# An antibody Fv against YPT35, mutant by mutant

Our target was the endosomal/vacuolar adapter protein YPT35 from Sordariomycetes, possibly a single domain of it.

Target sequence: MNIRKRYSEFDEFRRRLVQTFPGFEAAVPALPAKSVISKFRPRFLEKRRAGLQYFLNCIMLNPEFSGSPVLKDFLFN

Starting Fv, with heavy and light chains each numbered sequentially: VH: QVQLVQSGAEVKKPGSSVKVSCKASGGTFNVFALSWVRQAPGQGLEWMGGILTFYDTANYAQKFQGRVTITADESTSTAYMELSSLRSEDTAVYYCARPAEGDYLPFAIWGQGTMVTVSS VL: DIQMTQSPSTLSASVGDRVTITCRASRDISSLLAWYQQKPGKAPKLLIYLASKLQSGVPSRFSGSGSGTEFTLTISSLQPDDFATYYCQQYFSPERYTFGGGTKVEIK

Structure prediction before any mutation:
């Protein structure tokens, strides 16, 4: 699934997910860095996109999270 | 099909360091996590640490914190594990392993292993 | 760290037997458990992921079950190729993986 979400929306989603599942925070990956001071911004943005995709894949493949309203709201709103 | 090919066997003295390489081919290095797992003779599998290539960061099992360094070179599709202050207990086969292409799944792809022998 | 406890450590069986290996996690890991087979001198081979899903190319006599803290690997009718050591592994905690101690399946 291709997701058109801003980094700040991922940040809010991660926060809400940890709040919703307090016993499962160990299963929630960190987000990649939001920004860097870098002349290599296109490469950084490629890596950030891949890291956000990894984060989302971990959430979607975890049965505890995959059916949750928090995830559905993030994906479809 | 993604393959992982590791560097050859090494014989080391106590107190020295070893650096094992793991070259990936046939897939994309940019979208996967790569881990190092060791196995002492007659013993079980032990996760040492791993690297997420999109963060350029590594995580280590507590047992190895301070002695292991895991790095990657995306331009050559190669990961490295360096273990310092070697002891005889570090005699083991060292494997690199990763999920299938870009997936979060467990270790579907393994290198052939690298025997490291530490003897005085 | 999440501790993974396998039992038995060694199991003697004959061709045709039904074999059951268990794995217990020190905390709820949902269904984020994998099973591996390893033969001497070889790298481990992934058999099962998500506790119960068969990896491509794995014979259907292998099955897995469980969730939470209790998991089993079953071989419905043991074949000569199945004499090996089996490991469970949690991947619930990304970047903090742990393996069970292994179960060696030997010929009786």
């Amino acid at each position: 699934m291709n997701i058109r979400k801003r980094y700040s929306e991922f940040d809010e989603f991660r926060r809400r997910l940890v709040q919703t599942f307090p016993g499962f925070e160990a299963a929630v990956p960190a987000l990649p860095a939001k920004s860097v001071i870098s002349k290599f911004r296109p490469r950084f943005l490629e890596k950030r996109r891949a890291g956000l995709q990894y984060f989302l894949n971990c959430i979607m493949l975890n049965p505890e999270f995959s059916g949750s309203p928090v995830l559905k709201d993030f994906l479809f709103n | 099909q993604v393959q992982l090919v590791q560097s050859g066997a090494e014989v080391k003295k106590p107190g020295s360091s070893v650096k094992v390489s793991c070259k990936a081919s046939g897939g994309t290095f940019n979208v996967f996590a790569l881990s190092w797992v060791r196995q002492a003779p007659g013993q079980g599998l032990e996760w040492m640490g791993g690297i997420l290539t999109f963060y350029d960061t590594a995580n280590y099992a507590q047992k190895f914190q301070g002695r292991v360094t895991i790095t990657a070179d995306e331009s050559t599709s190669t990961a490295y594990m360096e273990l310092s202050s070697l002891r005889s207990e570090d005699t083991a086969v060292y494997y690199c392993a990763r999920p299938a292409e870009g997936d979060y799944l467990p270790f579907a792809i393994w290198g052939q292993g690298t025997m490291v022998t530490v003897s005085s | 760290d999440i501790q993974m406890t396998q039992s038995p450590s060694t199991l003697s069986a004959s061709v045709g037997d039904r074999v059951t290996i268990t794995c217990r996690a020190s905390r709820d890991i949902s269904s984020l458990l994998a099973w591996y087979q390893q033969k001497p001198g070889k790298a481990p081979k992934l058999l099962i992921y998500l506790a119960s899903k068969l990896q491509s190319g794995v014979p259907s006599r292998f099955s897995g079950s469980g969730s939470g803290t209790e998991f089993t690997l079953t071989i419905s009718s043991l074949q000569p190729d199945d004499f090996a050591t089996y490991y469970c592994q949690q991947y619930f905690s990304p970047e903090r993986y742990t393996f069970g101690g292994g179960t060696k399946v030997e010929i009786k």

All the structures and binding outcomes you will meet here were predicted by computer, and none was measured.

## Heavy L52I and light F92I

Let's begin with two hydrophobic residues. Heavy L52 rested against target Y54, and light F92 against target F24, A26 and A27. Grafting heavy L52I and light F92I onto the starting design loosened its predicted grip.

Heavy I52 still met target Y54, and light L50 picked up target P63, but light I92 reached only F24. Isoleucine probably could not span the patch that the flat ring had covered.

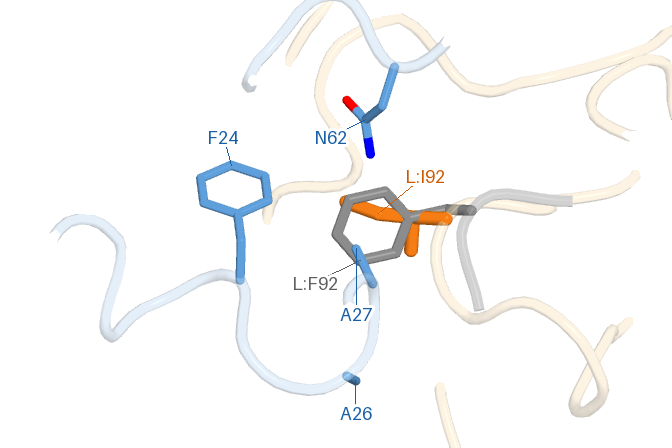
Light F92I near target F24, A26 and A27, with the old side chain gray, the new one orange and the target's residues blue. These views use one predicted model apiece and draw its polar contacts as dashes; the text follows the consensus of the predictions, so the two can differ.

## Light L50D and S93A

Light L50 grazed target L61, while light S93 hydrogen-bonded to the backbone of target A26. Light L50D with S93A left us a weaker predicted binder.

The aspartate found no steady partner. The alanine, lacking a hydroxyl, merely leaned on A26, and light F92 slipped off that residue. Light E95 gained a bond to the target A30 backbone, but apparently this did not compensate.

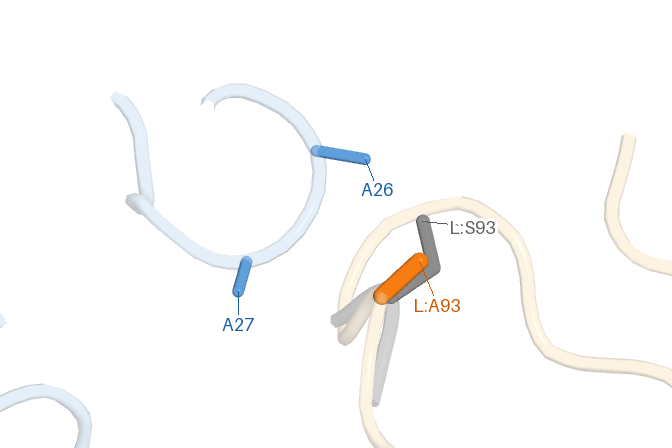
Light S93A beside target A26 and A27.

## Heavy Y55G and light L50P

Heavy Y55 did double duty, bonding to the backbone of target A30 and packing against target P32. Light L50, as we saw, brushed target L61. The computed outcome of heavy Y55G with light L50P was a less stable complex.

Neither replacement held a steady contact. Glycine has no side chain to offer, so I suspect the missing tyrosine, although the proline may have contributed.

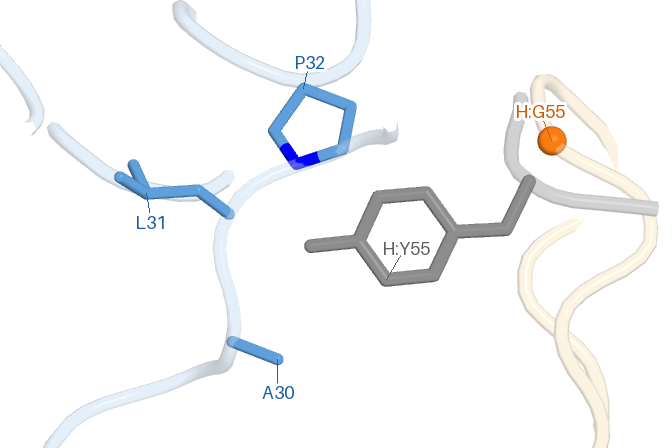
Heavy Y55G beside target A30, L31 and P32.

## Light F92Q and Y97H

This mutant paired light F92Q, at the ring covering target F24, A26 and A27, with light Y97H, at a residue that just reached target Y54. The model expected binding to fall.

The glutamine kept only F24, and the histidine made no lasting contact. Light L50 gained target P63, but light R27 lost its bond to the target G23 backbone. A polar amide was probably a poor cover for this nonpolar patch.

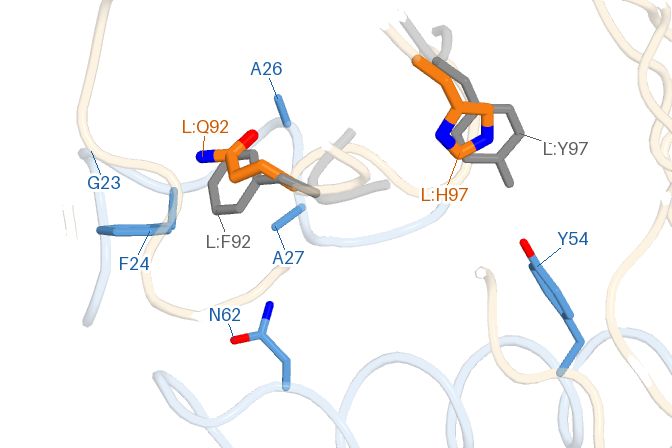
Light F92Q and Y97H with target G23, F24, A26, A27 and Y54.

## Heavy Y104E and light S30K

Heavy Y104 lay against target C58 and L61, and light S30 skimmed target F24, N62, P63 and E64. Set against heavy Y104E with light S30K, the current lead, still our starting design, was predicted to be the better binder.

The model could not place this mutant with confidence, so we had no contacts to read. Putting a charge against cysteine and leucine could be costly, but that is only a guess.

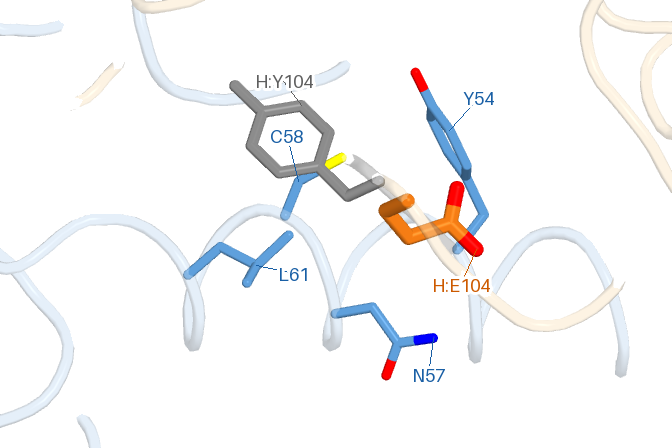
Heavy Y104E near target Y54, N57, C58 and L61.

## Heavy G102N and light S93T

Heavy G102 sat at the edge of target N57, and light S93 supplied that backbone bond to target A26. After heavy G102N and light S93T, the Fv showed a gain in predicted affinity, and this mutant became the current lead.

Threonine kept the hydroxyl and the bond, while the asparagine had no steady contact in this structure. The contacts did not explain the gain. Perhaps either substitution steadied its loop, since both restrict the backbone more than their predecessors.

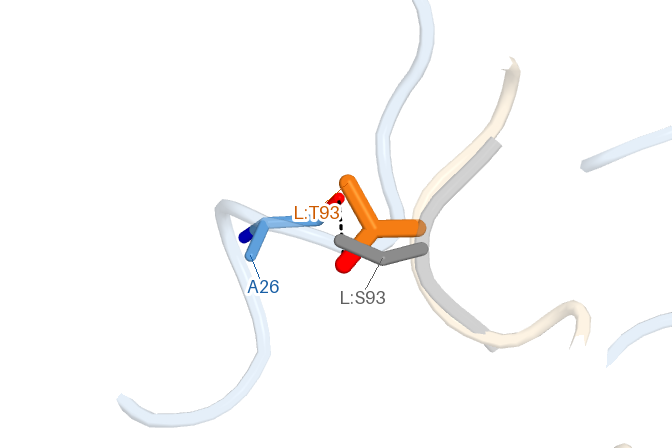
Light S93T beside target A26.

## Heavy L52I and light F92P

We now return to heavy L52, on target Y54, and light F92, on target F24, A26 and A27. Grafting heavy L52I and light F92P onto the current lead loosened its modelled grip sharply.

No reliable binding arrangement emerged. Proline removes the aromatic ring and constrains the backbone, so it may have distorted light CDR3, though we could not separate its effect from the isoleucine's.

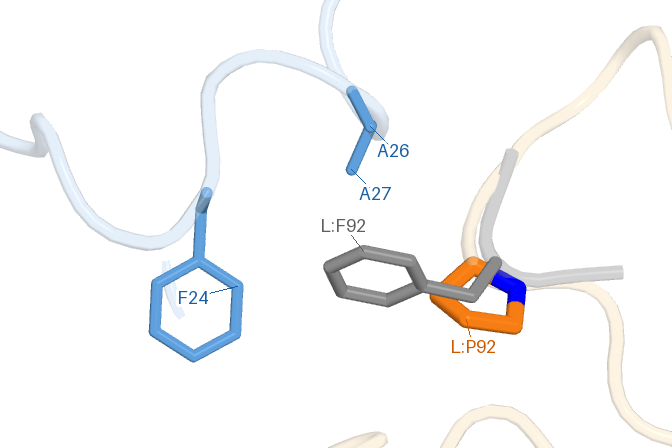
Light F92P near target F24, A26 and A27.

## Light R27Y and L32Q

In light CDR1, R27 bonded to the backbone of target G23, and L32 packed against target N62. Light R27Y with L32Q made the Fv a much weaker binder in the prediction.

Yet the tyrosine still bonded to G23, and the glutamine still touched N62. The contacts offered no explanation, which reminds us that keeping the same partners need not preserve predicted affinity.

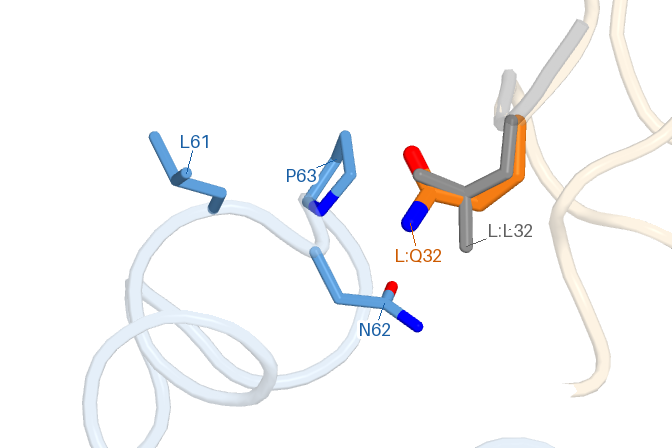
Light L32Q near target L61, N62 and P63.

## Light R27S and L50Y

Here light R27S replaced the arginine bonded to target G23, and light L50Y replaced a leucine that lightly touched target L61 and P63. The predicted result was a destabilized complex.

The tyrosine both packed on L61 and bonded to its backbone, but the serine lost G23, presumably because it was too short. That loss may have outweighed the new contacts, or the larger ring may have carried its own cost.

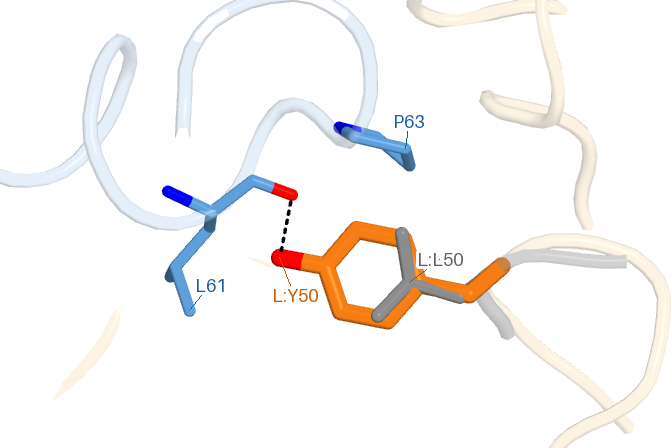
Light L50Y beside target L61 and P63.

## Heavy N30E and L105M

Heavy N30 had no consistent partner, while heavy L105 packed against target L61. For heavy N30E with L105M, the model expected binding to rise. This mutant became the current lead, carrying the earlier heavy G102N and light S93T along.

Methionine stayed on L61, the glutamate just reached target R43, and heavy Y55 gained packing against target Y54. An acid near arginine and a flexible hydrophobic chain against leucine are both plausible benefits, but neither was tested alone.

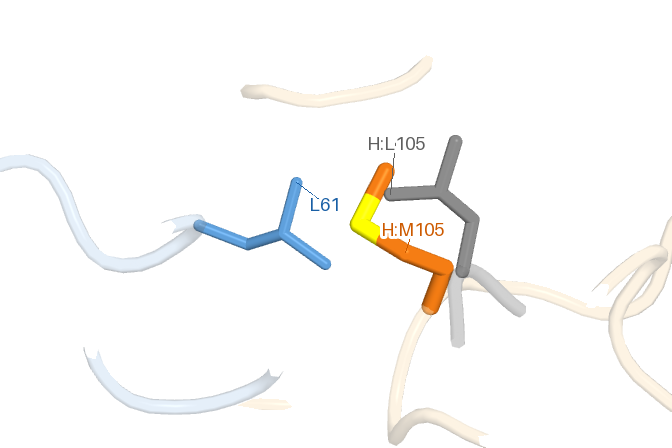
Heavy L105M beside target L61.

## Heavy V31I and L52I

Heavy V31 grazed target R43, K47 and A50, and heavy L52 sat on target Y54. Faced with heavy V31I and L52I, the current lead remained the better predicted binder.

Heavy I52 kept target Y54, but heavy I31, though larger than valine, held no steady contact, and heavy Y55 stopped packing on target A30. These small changes in shape may have nudged the neighbouring loops out of position.

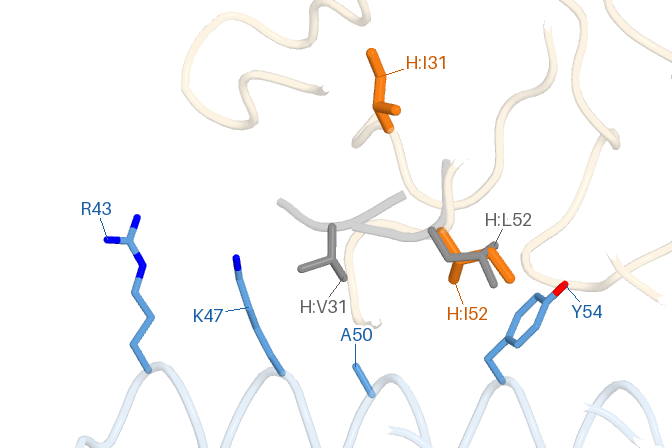
Heavy V31I and L52I with target R43, K47, A50 and Y54.

## Heavy N102D and light P94F

In the current lead, heavy N102 bonded through its backbone to target N57, and light P94 nestled against target A27 and P29. After heavy N102D and light P94F, predicted affinity dropped.

The phenylalanine made a backbone-to-backbone bond with target A26 and packed on target P29, A30 and Y54. Heavy Y104 also reached target Y54, while heavy Y55 left it. But the aspartate lost N57, and heavy D103 and M105 both lost target L61. The new contacts seem to have come at heavy CDR3's expense.

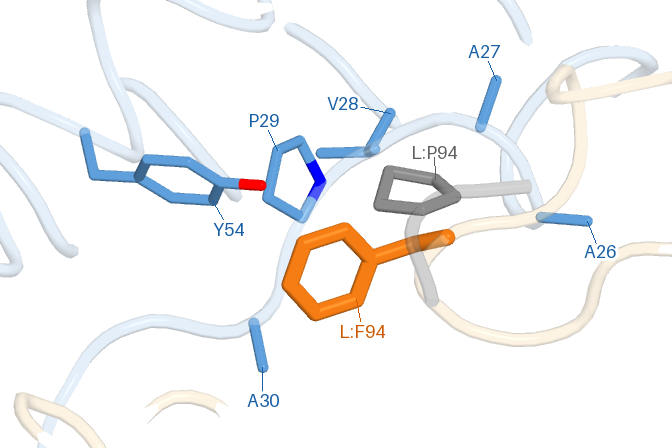
Light P94F near target A26, A27, P29, A30 and Y54.

## Heavy F54Y and Y55P

Now consider the neighbouring rings in heavy CDR2. Heavy F54 covered target A50, G51 and Y54. Heavy Y55 bonded to the backbones of target A30 and G51, and packed on those residues and target L31, P32 and Y54. Introducing heavy F54Y and Y55P greatly weakened the predicted grip.

The new tyrosine shifted to target K47, the proline only brushed P32, and heavy D56 lost its salt bridge to K47. Heavy Y104 gained target Y54, but the CDR2 loop had apparently lost its seating.

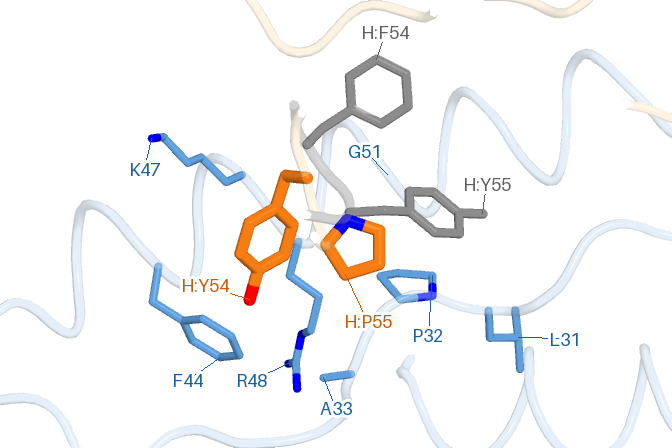
Heavy F54Y and Y55P near target L31, P32, K47 and G51.

## Light S30A and F92Y

Light S30 touched and hydrogen-bonded to target E64, while light F92 covered target F24, A26 and A27. Light S30A with F92Y, removing one hydroxyl and adding another, gave a far weaker predicted binder.

Alanine could not make the E64 bond, and tyrosine missed A26. Light L32 gained target N62, but heavy Y55, N102 and D103 lost target Y54, N57 and L61, respectively. Such scattered losses suggested that the whole Fv had shifted.

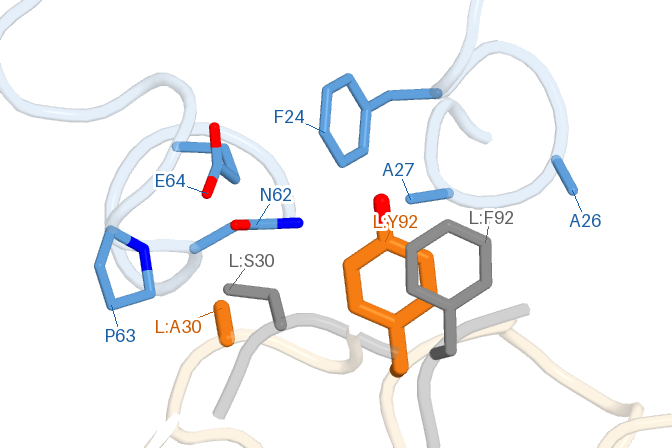
Light S30A and F92Y with target F24, A26, A27, N62 and E64.

## Heavy Y55I and light T93F

Heavy Y55 bridged the target's A30 to P32 loop and its helix at G51 and Y54, while light T93 packed on and bonded to target A26. With heavy Y55I and light T93F, the modelled complex was strongly destabilized.

The isoleucine retained only P32. The phenylalanine touched target A26 and A27 but made no hydrogen bond. Contacts with target L61, P63 and E64 were lost elsewhere. Hydrophobic packing alone apparently could not replace the two hydroxyl-bearing side chains.

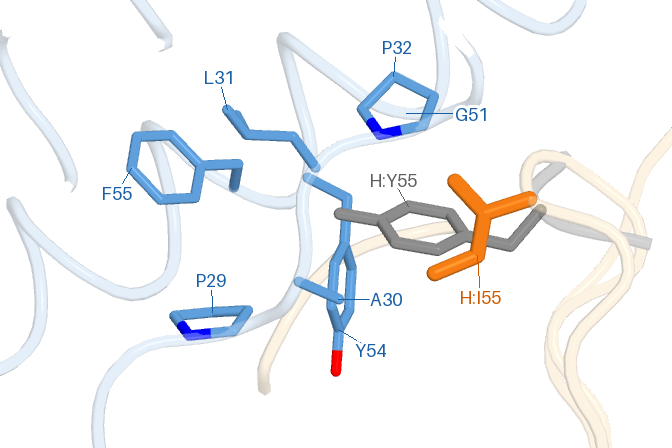
Heavy Y55I near target A30, L31, P32, G51 and Y54.

## Light S30H and F92G

Light S30H changed the serine bonded to target E64, and light F92G changed the ring on target F24, A26 and A27. The model expected binding to fall steeply.

Histidine kept the E64 bond and reached F24, and light L32 gained target N62, but glycine scarcely touched A27. Light R27, light T93 and heavy N102 all lost their hydrogen bonds. The ring had probably helped position its neighbours as well.

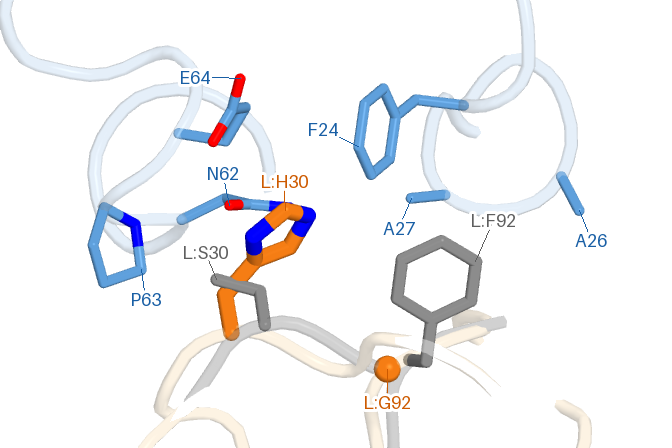
Light S30H and F92G with target F24, A26, A27 and E64.

## Heavy M105Y and light F92I

Heavy M105 rested on target L61, and light F92 on its familiar patch of target F24, A26 and A27. Against heavy M105Y with light F92I, the current lead was by far the better predicted binder.

The tyrosine, perhaps too bulky, found no steady contact, and isoleucine again held only F24. Light L32 gained target N62, but heavy Y55 left target Y54, and light R27 and T93 lost their bonds to the target backbone.

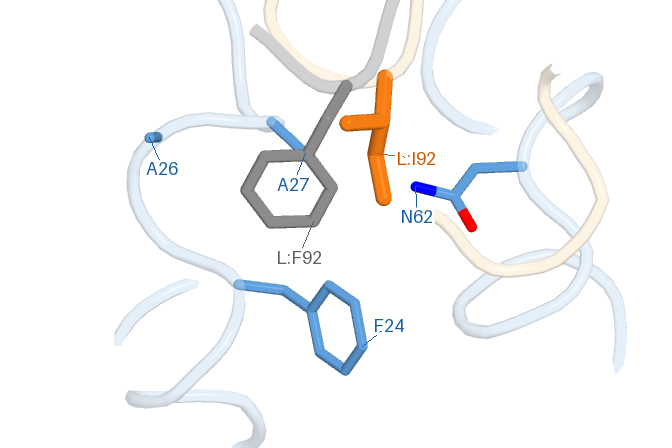
Light F92I near target F24, A26 and A27.

## Light F92Y and P94S

Within light CDR3, F92 covered target F24, A26 and A27, and P94 met target A27 and P29. After light F92Y and P94S, the Fv showed a large loss in predicted affinity.

Tyrosine bonded to the target G23 backbone but again missed A26. Serine made a backbone-to-backbone bond with A26, yet the proline's packing was gone. Light T93 lost A26 altogether, and heavy Y55 left target Y54. The new bonds probably could not repay the disturbed fit.

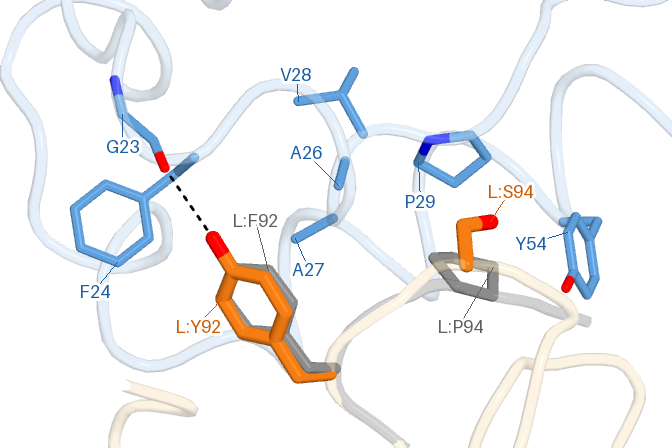
Light F92Y and P94S with target G23, F24, A26, A27 and P29.

## What this target wants from a binder

The best design carried heavy N30E, G102N and L105M together with light S93T. It was predicted to bind far better than the starting Fv, with moderate confidence in the modelled interface.

Final sequence: VH: QVQLVQSGAEVKKPGSSVKVSCKASGGTFEVFALSWVRQAPGQGLEWMGGILTFYDTANYAQKFQGRVTITADESTSTAYMELSSLRSEDTAVYYCARPAENDYMPFAIWGQGTMVTVSS VL: DIQMTQSPSTLSASVGDRVTITCRASRDISSLLAWYQQKPGKAPKLLIYLASKLQSGVPSRFSGSGSGTEFTLTISSLQPDDFATYYCQQYFTPERYTFGGGTKVEIK

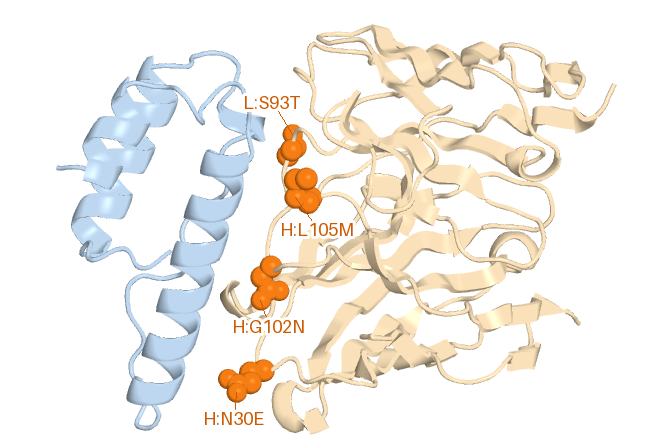
The whole final complex, with the target pale blue, the binder pale orange and the side chains that differ from the start as orange spheres.

So what did the predictions favor? Substitutions always came in pairs, so take each preference as an inference.

On the heavy chain, they favored L52 and F54 against the target helix around A50, G51 and Y54, and a tyrosine at heavy 55 that both packed and bonded to the target backbone. Acidic heavy D56 and framework E74 paired with target K47, with E74 also reaching R43 and heavy E30 nearby. Heavy N102 met target N57, Y104 covered target C58, and D103 and the flexible, hydrophobic M105 lay against target L61.

On the light chain, they favored phenylalanine at 92 over target F24, A26 and A27; every mutant that replaced it, even with tyrosine, fared worse. They also favored small hydroxyl-bearing residues at light 93 and 30, bonding to target A26 and E64, along with light R27 reaching target G23, proline at light 94, and leucines at light 32 and 50 against target P63.

The predictions argued against stripping out the rings at heavy 55 and light 92, putting proline in their place, or trading hydrogen-bonding side chains for purely hydrophobic ones. New contacts in one loop often came with losses in another, and the predicted gains came from modest changes that left the central contacts in place.